# Nanobody replacements against a Xanthomonadales MmcQ/YjbR family protein

Target, a predicted DNA-binding protein of the MmcQ/YjbR family from Xanthomonadales: MAKKASQRDLDSWLGRLPGVSTDVKWGADLCYLVRDKMFCVYCLEGEGKGSLSFKAGEDRFLELTDRPGFVPAPYLARAHWVKLDDTSVLPREELQALLRQAYDLIVAKLPKKVQKELAAG

Starting nanobody, numbered sequentially rather than by an antibody scheme: QVQLVESGGGLVQAGGSLRLSCAASGSIFGIYYMGWYRQAPGKERELVAAIRRGDGYTYYADSVKGRFTISRDNAKNTVYLQMNSLKPEDTAVYYCAADDGAEDKIYWGQGTQVTVSS

Modelled complex:
């Protein structure tokens, strides 16, 4: 079992990605965004505190939700998001790779000009 | 698509109470948060209170804690904001908002005016 990912871990890992910003929505959701599009949400408050939801994409949604520890993200499953209630079920390298993939999925849907701007930065 | 209709605003003396209602209709099963923003003239819209559907977690801005209570009636798809001990600085247009994260979209009501006289 790896150590649970903290907000500090996520800020370190995701803050290195081009164009990433954060916003706290509804006083409870720490959102990581690129060009105002969410790719990862860390729960700050309530029963799910410390859980992590992120975009899996159409291609991997069913694969990931079949793995132990993954569930369809409540209210986000239509957009092919998954949730980990306990991030310690994954090695940290694997978690970082999945979060980078979530970022890349969002970037791939941005206008090509924007994609080039992000790659240069 | 989601439609939000606010009601319950009005004019009230300082120290008084009002109860705002927001009825949601349409494709509401993807709505994860509902809440209330307010906007006073010349100011930015600010989050006042929110409620999360899954676990019922509630958020309040510091300026309204202890005076305002948000609640939800799932059967009616309606959220309420009970506003007690109102102050002139609570005067604003109050907007219901709903978050459909799957569409990456926040839906807004038309707004209801709350005016608190001194």
């Amino acid at each position: 079992m790896a150590k649970k990912a903290s907000q500090r871990d996520l800020d370190s890992w995701l803050g290195r990605l081009p164009g990433v910003s954060t916003d706290v929505k509804w006083g409870a959701d720490l959102c990581y965004l690129v060009r105002d599009k969410m790719f990862c949400v860390y729960c700050l408050e309530g029963e799910g505190k410390g859980s992590l939801s992120f975009k899996a994409g159409e291609d991997r949604f069913l694969e990931l939700t079949d793995r132990p520890g993954f569930v369809p993200a409540p209210y986000l499953a239509r957009a092919h998001w998954v949730k980990l209630d306990d991030t310690s079920v994954l090695p940290r390298e694997e978690l970082q790779a999945l979060l980078r993939q979530a970022y890349d999925l969002i970037v791939a849907k941005l206008p090509k000009k924007v994609q080039k701007e992000l790659a240069a930065g | 698509q989601v439609q939000l209709v606010e009601s319950g605003g009005g004019l009230v003396q300082a120290g008084g109470s009002l109860r705002l209602s927001c009825a949601a209709s349409g494709s509401i099963f993807g709505i994860y948060y509902m809440g209330w923003y307010r906007q006073a003239p010349g100011k930015e819209r600010e989050l006042v209170a929110a409620i999360r559907r899954g676990d019922g977690y509630t958020y309040y801005a510091d300026s309204v804690k202890g005076r305002f209570t948000i609640s939800r009636d799932n059967a009616k798809n309606t959220v309420y904001l009970q506003m007690n001990s109102l102050k002139p600085e609570d005067t604003a247009v109050y907007y219901c908002a709903a978050d459909d994260g799957a569409e990456d979209k926040i839906y807004w009501g038309q707004g209801t005016q709350v005016t608190v006289s001194s």

All structures and outcomes here come from computational prediction, not from laboratory measurement.

## Y57S

The starting nanobody is the first working design. Its Y57, in CDR2, rests against target A28 and E45. Is predicted binding enhanced by Y57S?

Result: No, it is greatly diminished. The model cannot place this mutant on the target with confidence. Serine is probably too small to cover the surface that the ring covers.

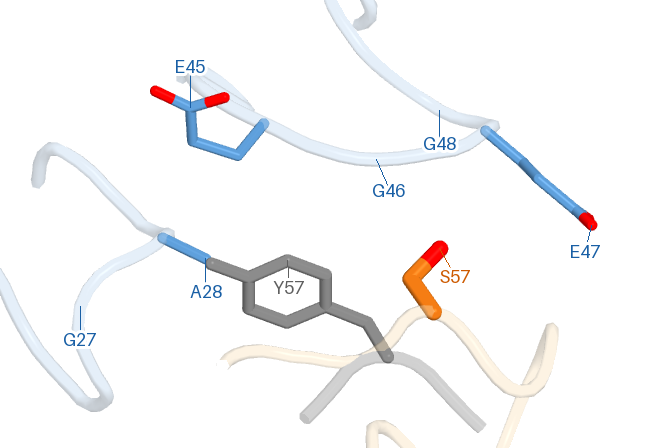
Y57S near target A28 and E45, with the old side chain in gray, the new one in orange and target residues in blue. The close-ups each come from a single predicted structure, whose polar contacts are dashed; a bond that most other predictions lack is treated as absent in the text.

## D55E + I106L

Binder D55, in CDR2, lies against target E47 and hydrogen-bonds to its backbone, while I106, in CDR3, grazes target W26. What does D55E + I106L do to the predicted interaction?

Result: Nothing notable; the interaction holds, and neither replacement is kept. E55 loses the backbone bond and sits close to the like charge of E47. Meanwhile L106 meets W26 more fully and binder Y57 bonds to the target's G27 backbone, so gains and losses may cancel.

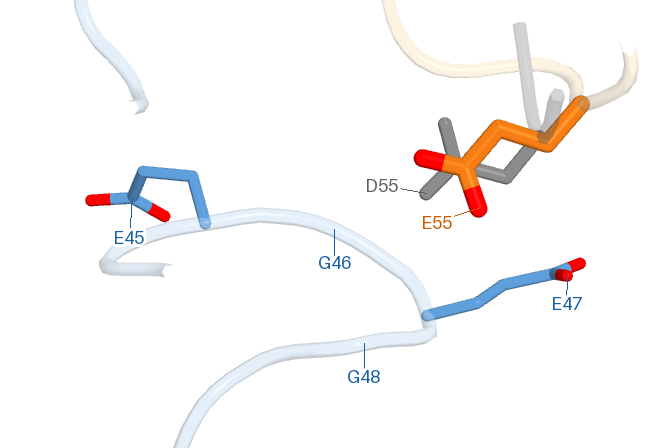
D55E beside target G46, E47 and G48.

## Y32F

Binder Y32, in CDR1, leans on target Y75. Is the Y32F mutant predicted to be a poorer binder than the working design?

Result: Yes, a poorer binder. F32 still leans on Y75, so the contacts do not explain the drop. The position may prefer a side chain with a polar tip.

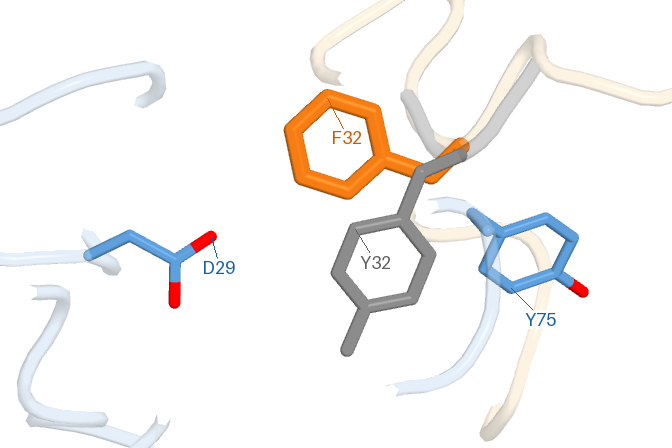
Y32F with target D29 and Y75.

## Y59I

Binder Y59, in CDR2, lies over target G27. After Y59I, is the binder expected to attach better than before?

Result: No, it attaches less well in the model. I59 contacts target W26 instead. New contacts join binder F29 to target R78 and binder D99 to target K25, but binder Y32, D55 and D100 lose contacts with target Y75, E47 and R78, respectively. The branched side chain may nudge the whole nanobody into a less favorable position.

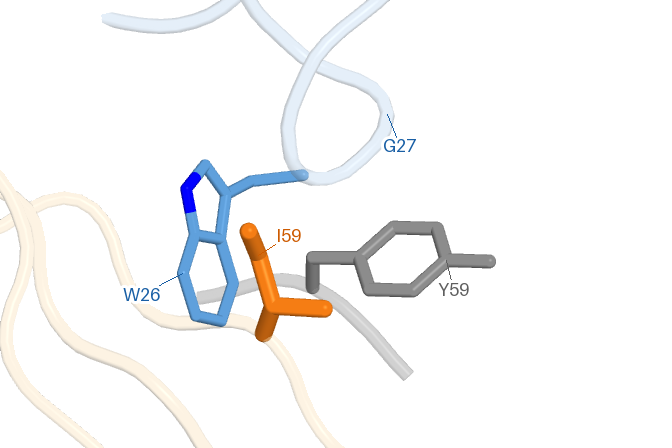
Y59I with target W26 and G27.

## R52Q

Binder R52, in CDR2, forms a salt bridge with target D29 and a hydrogen bond to the target's E45 backbone. How does R52Q affect predicted binding strength?

Result: Predicted strength decreases sharply, and no reliable bound arrangement emerges. Glutamine is shorter and uncharged, so it probably cannot link these parts of an acidic surface.

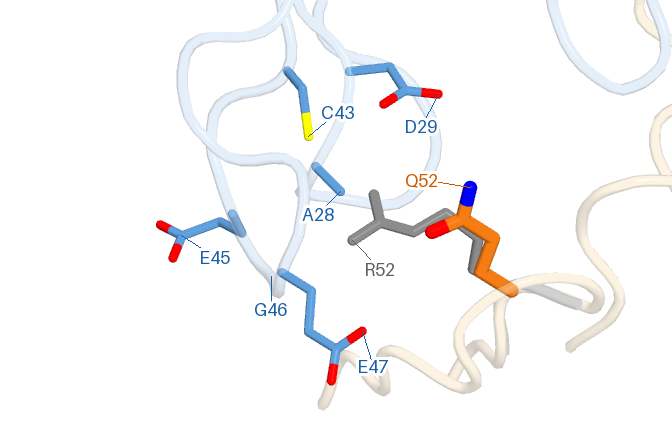
R52Q near target D29, E45 and E47.

## D104E

Binder D104, in CDR3, only brushes target K25, D36, K37 and M38. Is predicted binding enhanced by D104E?

Result: Yes, enhanced, and this mutant becomes the working design. E104 settles against K37 and M38 and hydrogen-bonds to the M38 backbone. The extra methylene seems to carry the same charge just far enough to engage this target strand.

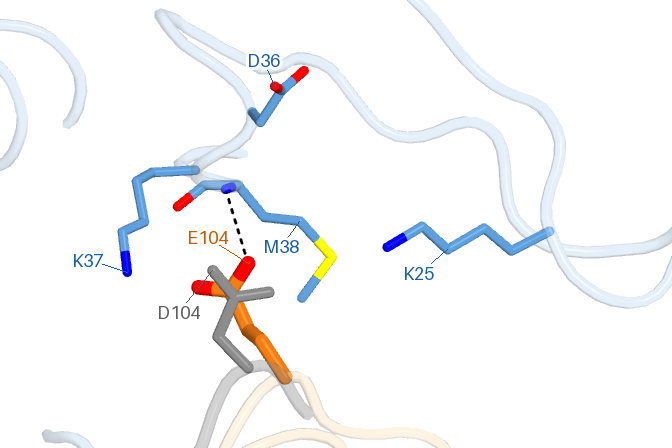
D104E with target K25, D36, K37 and M38.

## Y57Q

Binder Y57 now covers target A28, E45 and G46. What does Y57Q do to the predicted interaction?

Result: It loosens the modelled interaction greatly. Q57 reaches E45 and G46 but not A28, and neighboring binder D55 loses its hold on target E47. Taken with Y57S, this suggests that a broad ring is needed here and may also steady the CDR2 loop.

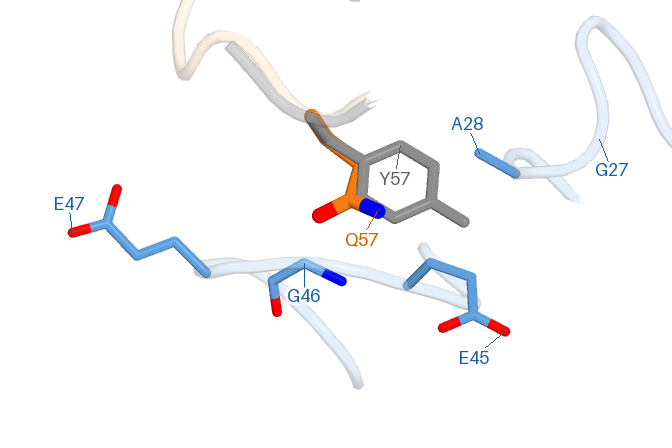
Y57Q with target A28, E45, G46 and E47.

## Y32L + Y33H

In CDR1, binder Y32 touches target Y75, while Y33 sits against target W26 and D29 and hydrogen-bonds to D29. Is Y32L + Y33H predicted to be a poorer binder than the working design?

Result: Yes, a poorer binder. L32 touches target Y75 and L76. H33 keeps W26 and the hydrogen bond but no longer nestles against D29. Either the smaller ring at 33 or the nonpolar tip at 32 could be responsible.

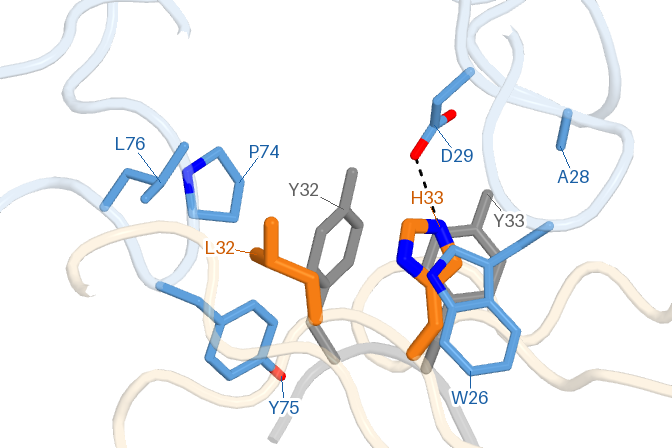
Y32L + Y33H with target W26, D29, Y75 and L76.

## Y33F + D55Y

Binder Y33 contacts target W26 and hydrogen-bonds to target D29. Binder D55 bonds to the target's E47 backbone, despite the like charge nearby. After Y33F + D55Y, is the binder expected to attach better?

Result: No, it is predicted to attach far less well, and its placement becomes uncertain. F33 lacks the hydroxyl that bonds to D29, while Y55 swaps a compact carboxylate for a bulky ring. Their effects cannot be separated.

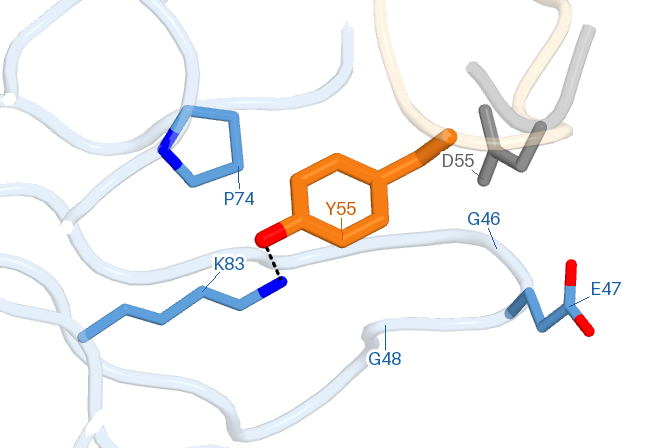
D55Y near target G46, E47 and G48.

## D100E

Binder D100, in CDR3, forms a salt bridge with target R78. How does D100E affect predicted binding strength?

Result: Predicted strength is essentially unaffected, and D100 stays. E100 keeps the bridge, and binder A102 gains a backbone-to-backbone hydrogen bond with target Y75. The flexible arginine can probably meet an acid of either length.

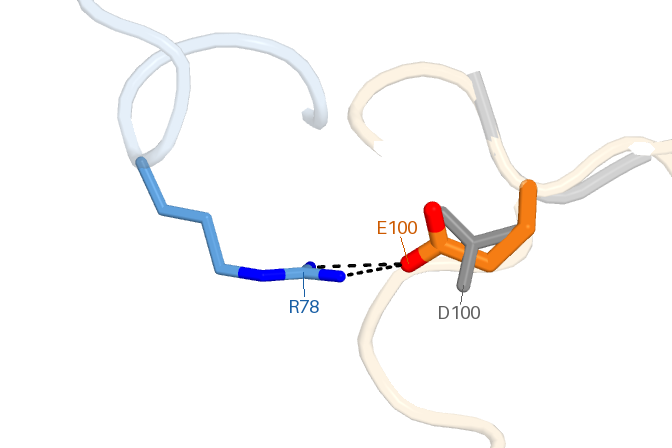
D100E with target R78.

## A97L

Binder A97, at the base of CDR3, makes only glancing contact with target W26. Is predicted binding enhanced by A97L?

Result: No, it is greatly diminished. L97 and binder Y59 both press on W26, and binder D99 pairs with target K25, but binder E104 loses its bond to the target's M38 backbone. The added bulk may crowd the tryptophan and displace CDR3.

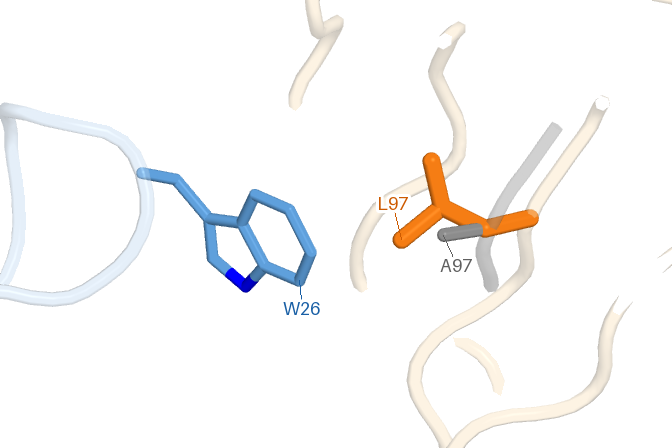
A97L with target W26.

## Y32K

Binder Y32 rests on target Y75, not far from target D29. What does Y32K do to the predicted interaction?

Result: It tightens the modelled interaction, and K32 joins E104 in the working design. K32 keeps the Y75 contact and forms a salt bridge with D29, while binder R52 loses its own bridge to D29. Lysine probably suits the site by offering both a hydrocarbon stem for the ring and a positive tip for the acid.

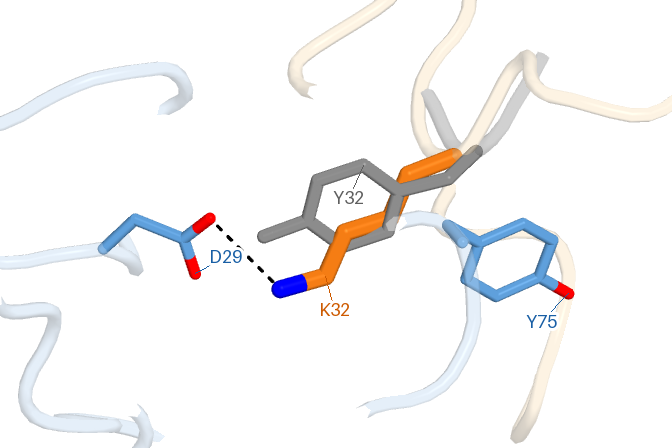
Y32K with target D29 and Y75.

## G30Y

Binder G30, in CDR1, is only just in reach of target Y75 and R78. Is G30Y predicted to be a poorer binder than the working design?

Result: No, an equivalent binder, so G30 stays. Y30 lies against R78, but binder E103 loses its salt bridge to that arginine. One interaction appears to be traded for another.

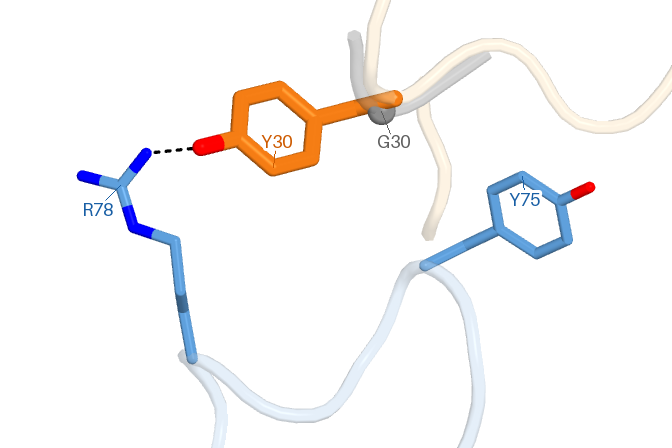
G30Y with target Y75 and R78.

## D55N

Binder D55 hydrogen-bonds to the backbone of target E47 while sitting near its negative side chain. After D55N, is the binder expected to attach better?

Result: No, it attaches less well in the model. N55 still touches E47 and removes the charge repulsion, but the backbone bond is gone. That bond may outweigh the repulsion. D55E + I106L also lost it without a net cost, but that mutant gained other contacts.

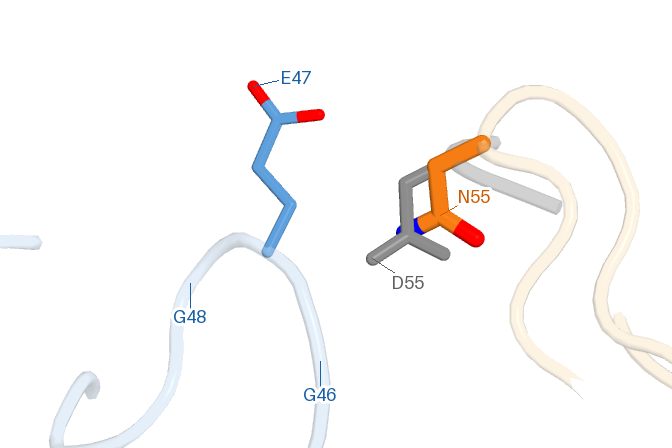
D55N beside target G46, E47 and G48.

## Y59I with K32 and E104

Binder Y59 still lies over target G27, now in a design carrying K32 and E104. How does Y59I affect predicted binding strength here?

Result: Predicted strength decreases sharply. I59 scarcely reaches target W26, and binder R53 comes away from target Y75. In both backgrounds, isoleucine disturbs contacts some distance away, which suggests that its shape fits this spot poorly.

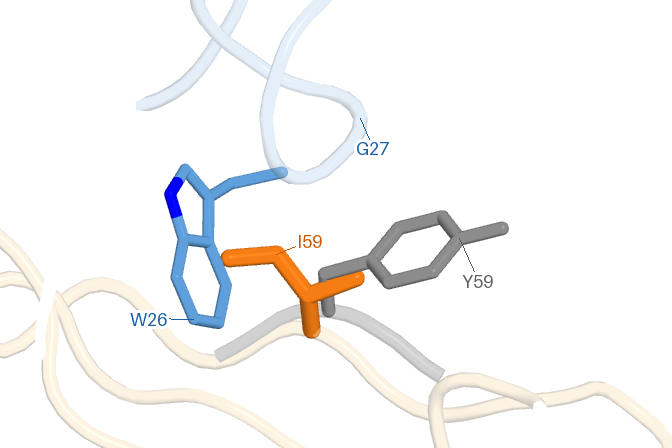
Y59I next to target W26 and G27.

## R53V

Binder R53, in CDR2, lies against target Y75. Is predicted binding enhanced by R53V?

Result: No, diminished. V53 hardly reaches Y75, and binder D100 and A102 lose their contacts in the target's L76 to R78 stretch. Binder R52 regains its bridge to target D29 and binder Y57 meets target G46, but these do not compensate. The long arginine probably helps hold the Y75 loop against the nanobody.

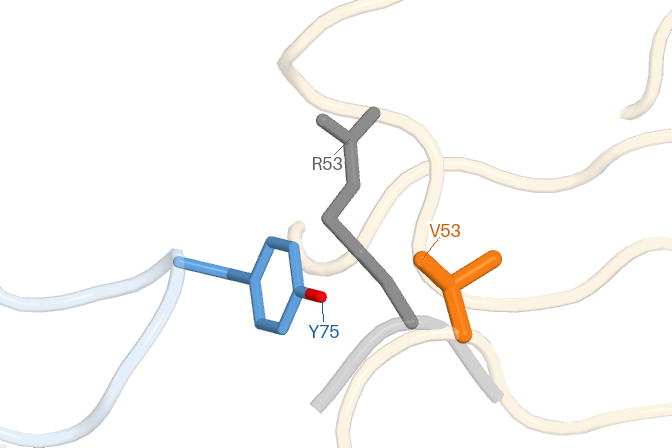
R53V with target Y75.

## Y33M

Binder Y33 touches target W26 and D29 and hydrogen-bonds to D29. What does Y33M do to the predicted interaction?

Result: It loosens the modelled interaction greatly. M33 keeps only the W26 contact, and the return of the bridge from binder R52 to D29 does not rescue it. This single replacement suggests that position 33 needs a ring able to donate a hydrogen bond, consistent with the milder loss in the mutant containing H33.

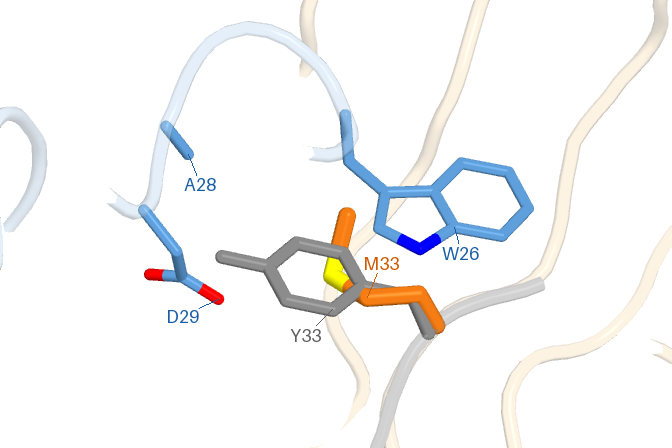
Y33M with target W26, A28 and D29.

## F29L + G101Y

Binder F29, in CDR1, skims target Y75, and G101, in CDR3, makes only faint contact with target M38 and L76. Is F29L + G101Y predicted to be a poorer binder than the working design?

Result: No, it is predicted to be a better binder, and both replacements enter the working design. L29 remains peripheral, while Y101 fits against target K25, D29, M38 and L76 and hydrogen-bonds to D29. Binder R52 and D99 gain salt bridges to target D29 and K25, respectively, though binder A102 leaves L76. The contacts suggest that Y101 fills an empty space, but neither replacement is tested alone, so the credit belongs to the pair.

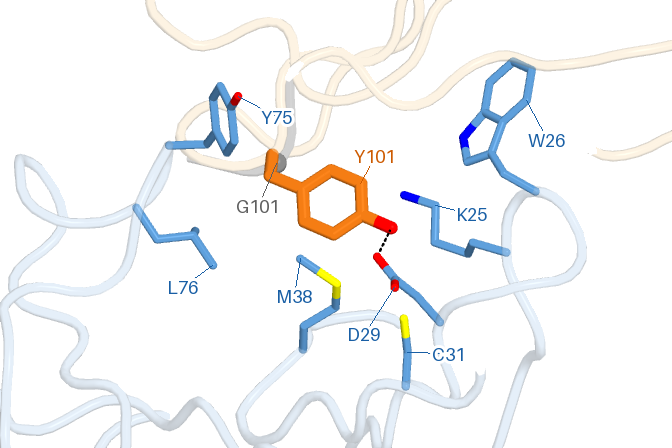
G101Y with target K25, D29, M38 and L76.

## Y59S

Binder Y59 now rests on both target W26 and G27. After Y59S, is the binder expected to attach better?

Result: No, predicted attachment is about as before, and Y59 stays. S59 gives up the ring's contacts but hydrogen-bonds to the W26 backbone. A small polar group can apparently stand in for the ring here, whereas isoleucine, tried in earlier backgrounds, offers neither a flat face nor a hydroxyl.

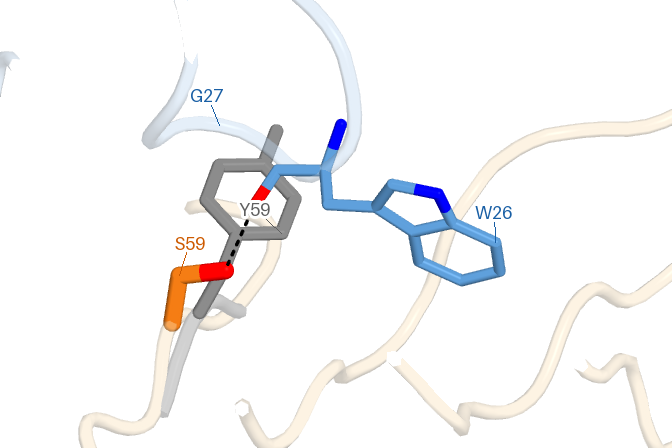
Y59S with target W26 and G27.

## The final design and what the target favors

The best design carries F29L + Y32K + G101Y + D104E. It is predicted to bind far better than the starting nanobody, with a confidently modelled interface.

Final sequence: QVQLVESGGGLVQAGGSLRLSCAASGSILGIKYMGWYRQAPGKERELVAAIRRGDGYTYYADSVKGRFTISRDNAKNTVYLQMNSLKPEDTAVYYCAADDYAEEKIYWGQGTQVTVSS

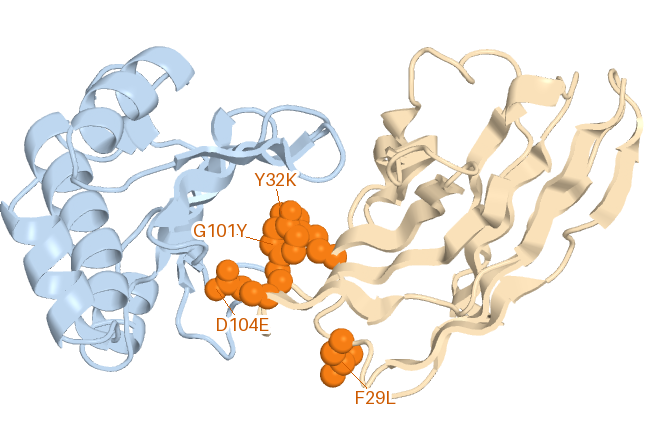
The whole final complex, with the target in pale blue, the binder in pale orange and the side chains that differ from the start as orange spheres.

The predictions favor enclosing target W26 with binder Y33, Y59, D99 and the framework residues Y37, L47 and A50, while keeping position 97 small. Around target D29, they favor positive charges at binder 32 and 52 and a hydrogen-bonding ring at 33. Tyrosine at 101, tested only alongside L29, joins this cluster.

Along target A28 and E45 to E47, the preferred binder residues are a broad tyrosine at 57 and a backbone-bonding aspartate at 55. Target Y75 favors the reach of binder R53, and target R78 accepts either acid at binder 100. At binder 104, glutamate reaches target K37 and M38 better than aspartate does.

The predictions argue against giving up the tyrosines at binder 33 and 57, shortening the arginines at 52 and 53, or using phenylalanine at 32, asparagine at 55, isoleucine at 59 or leucine at 97. An added contact is not enough in itself, since several mutants gain one while losing others and are predicted to bind no better.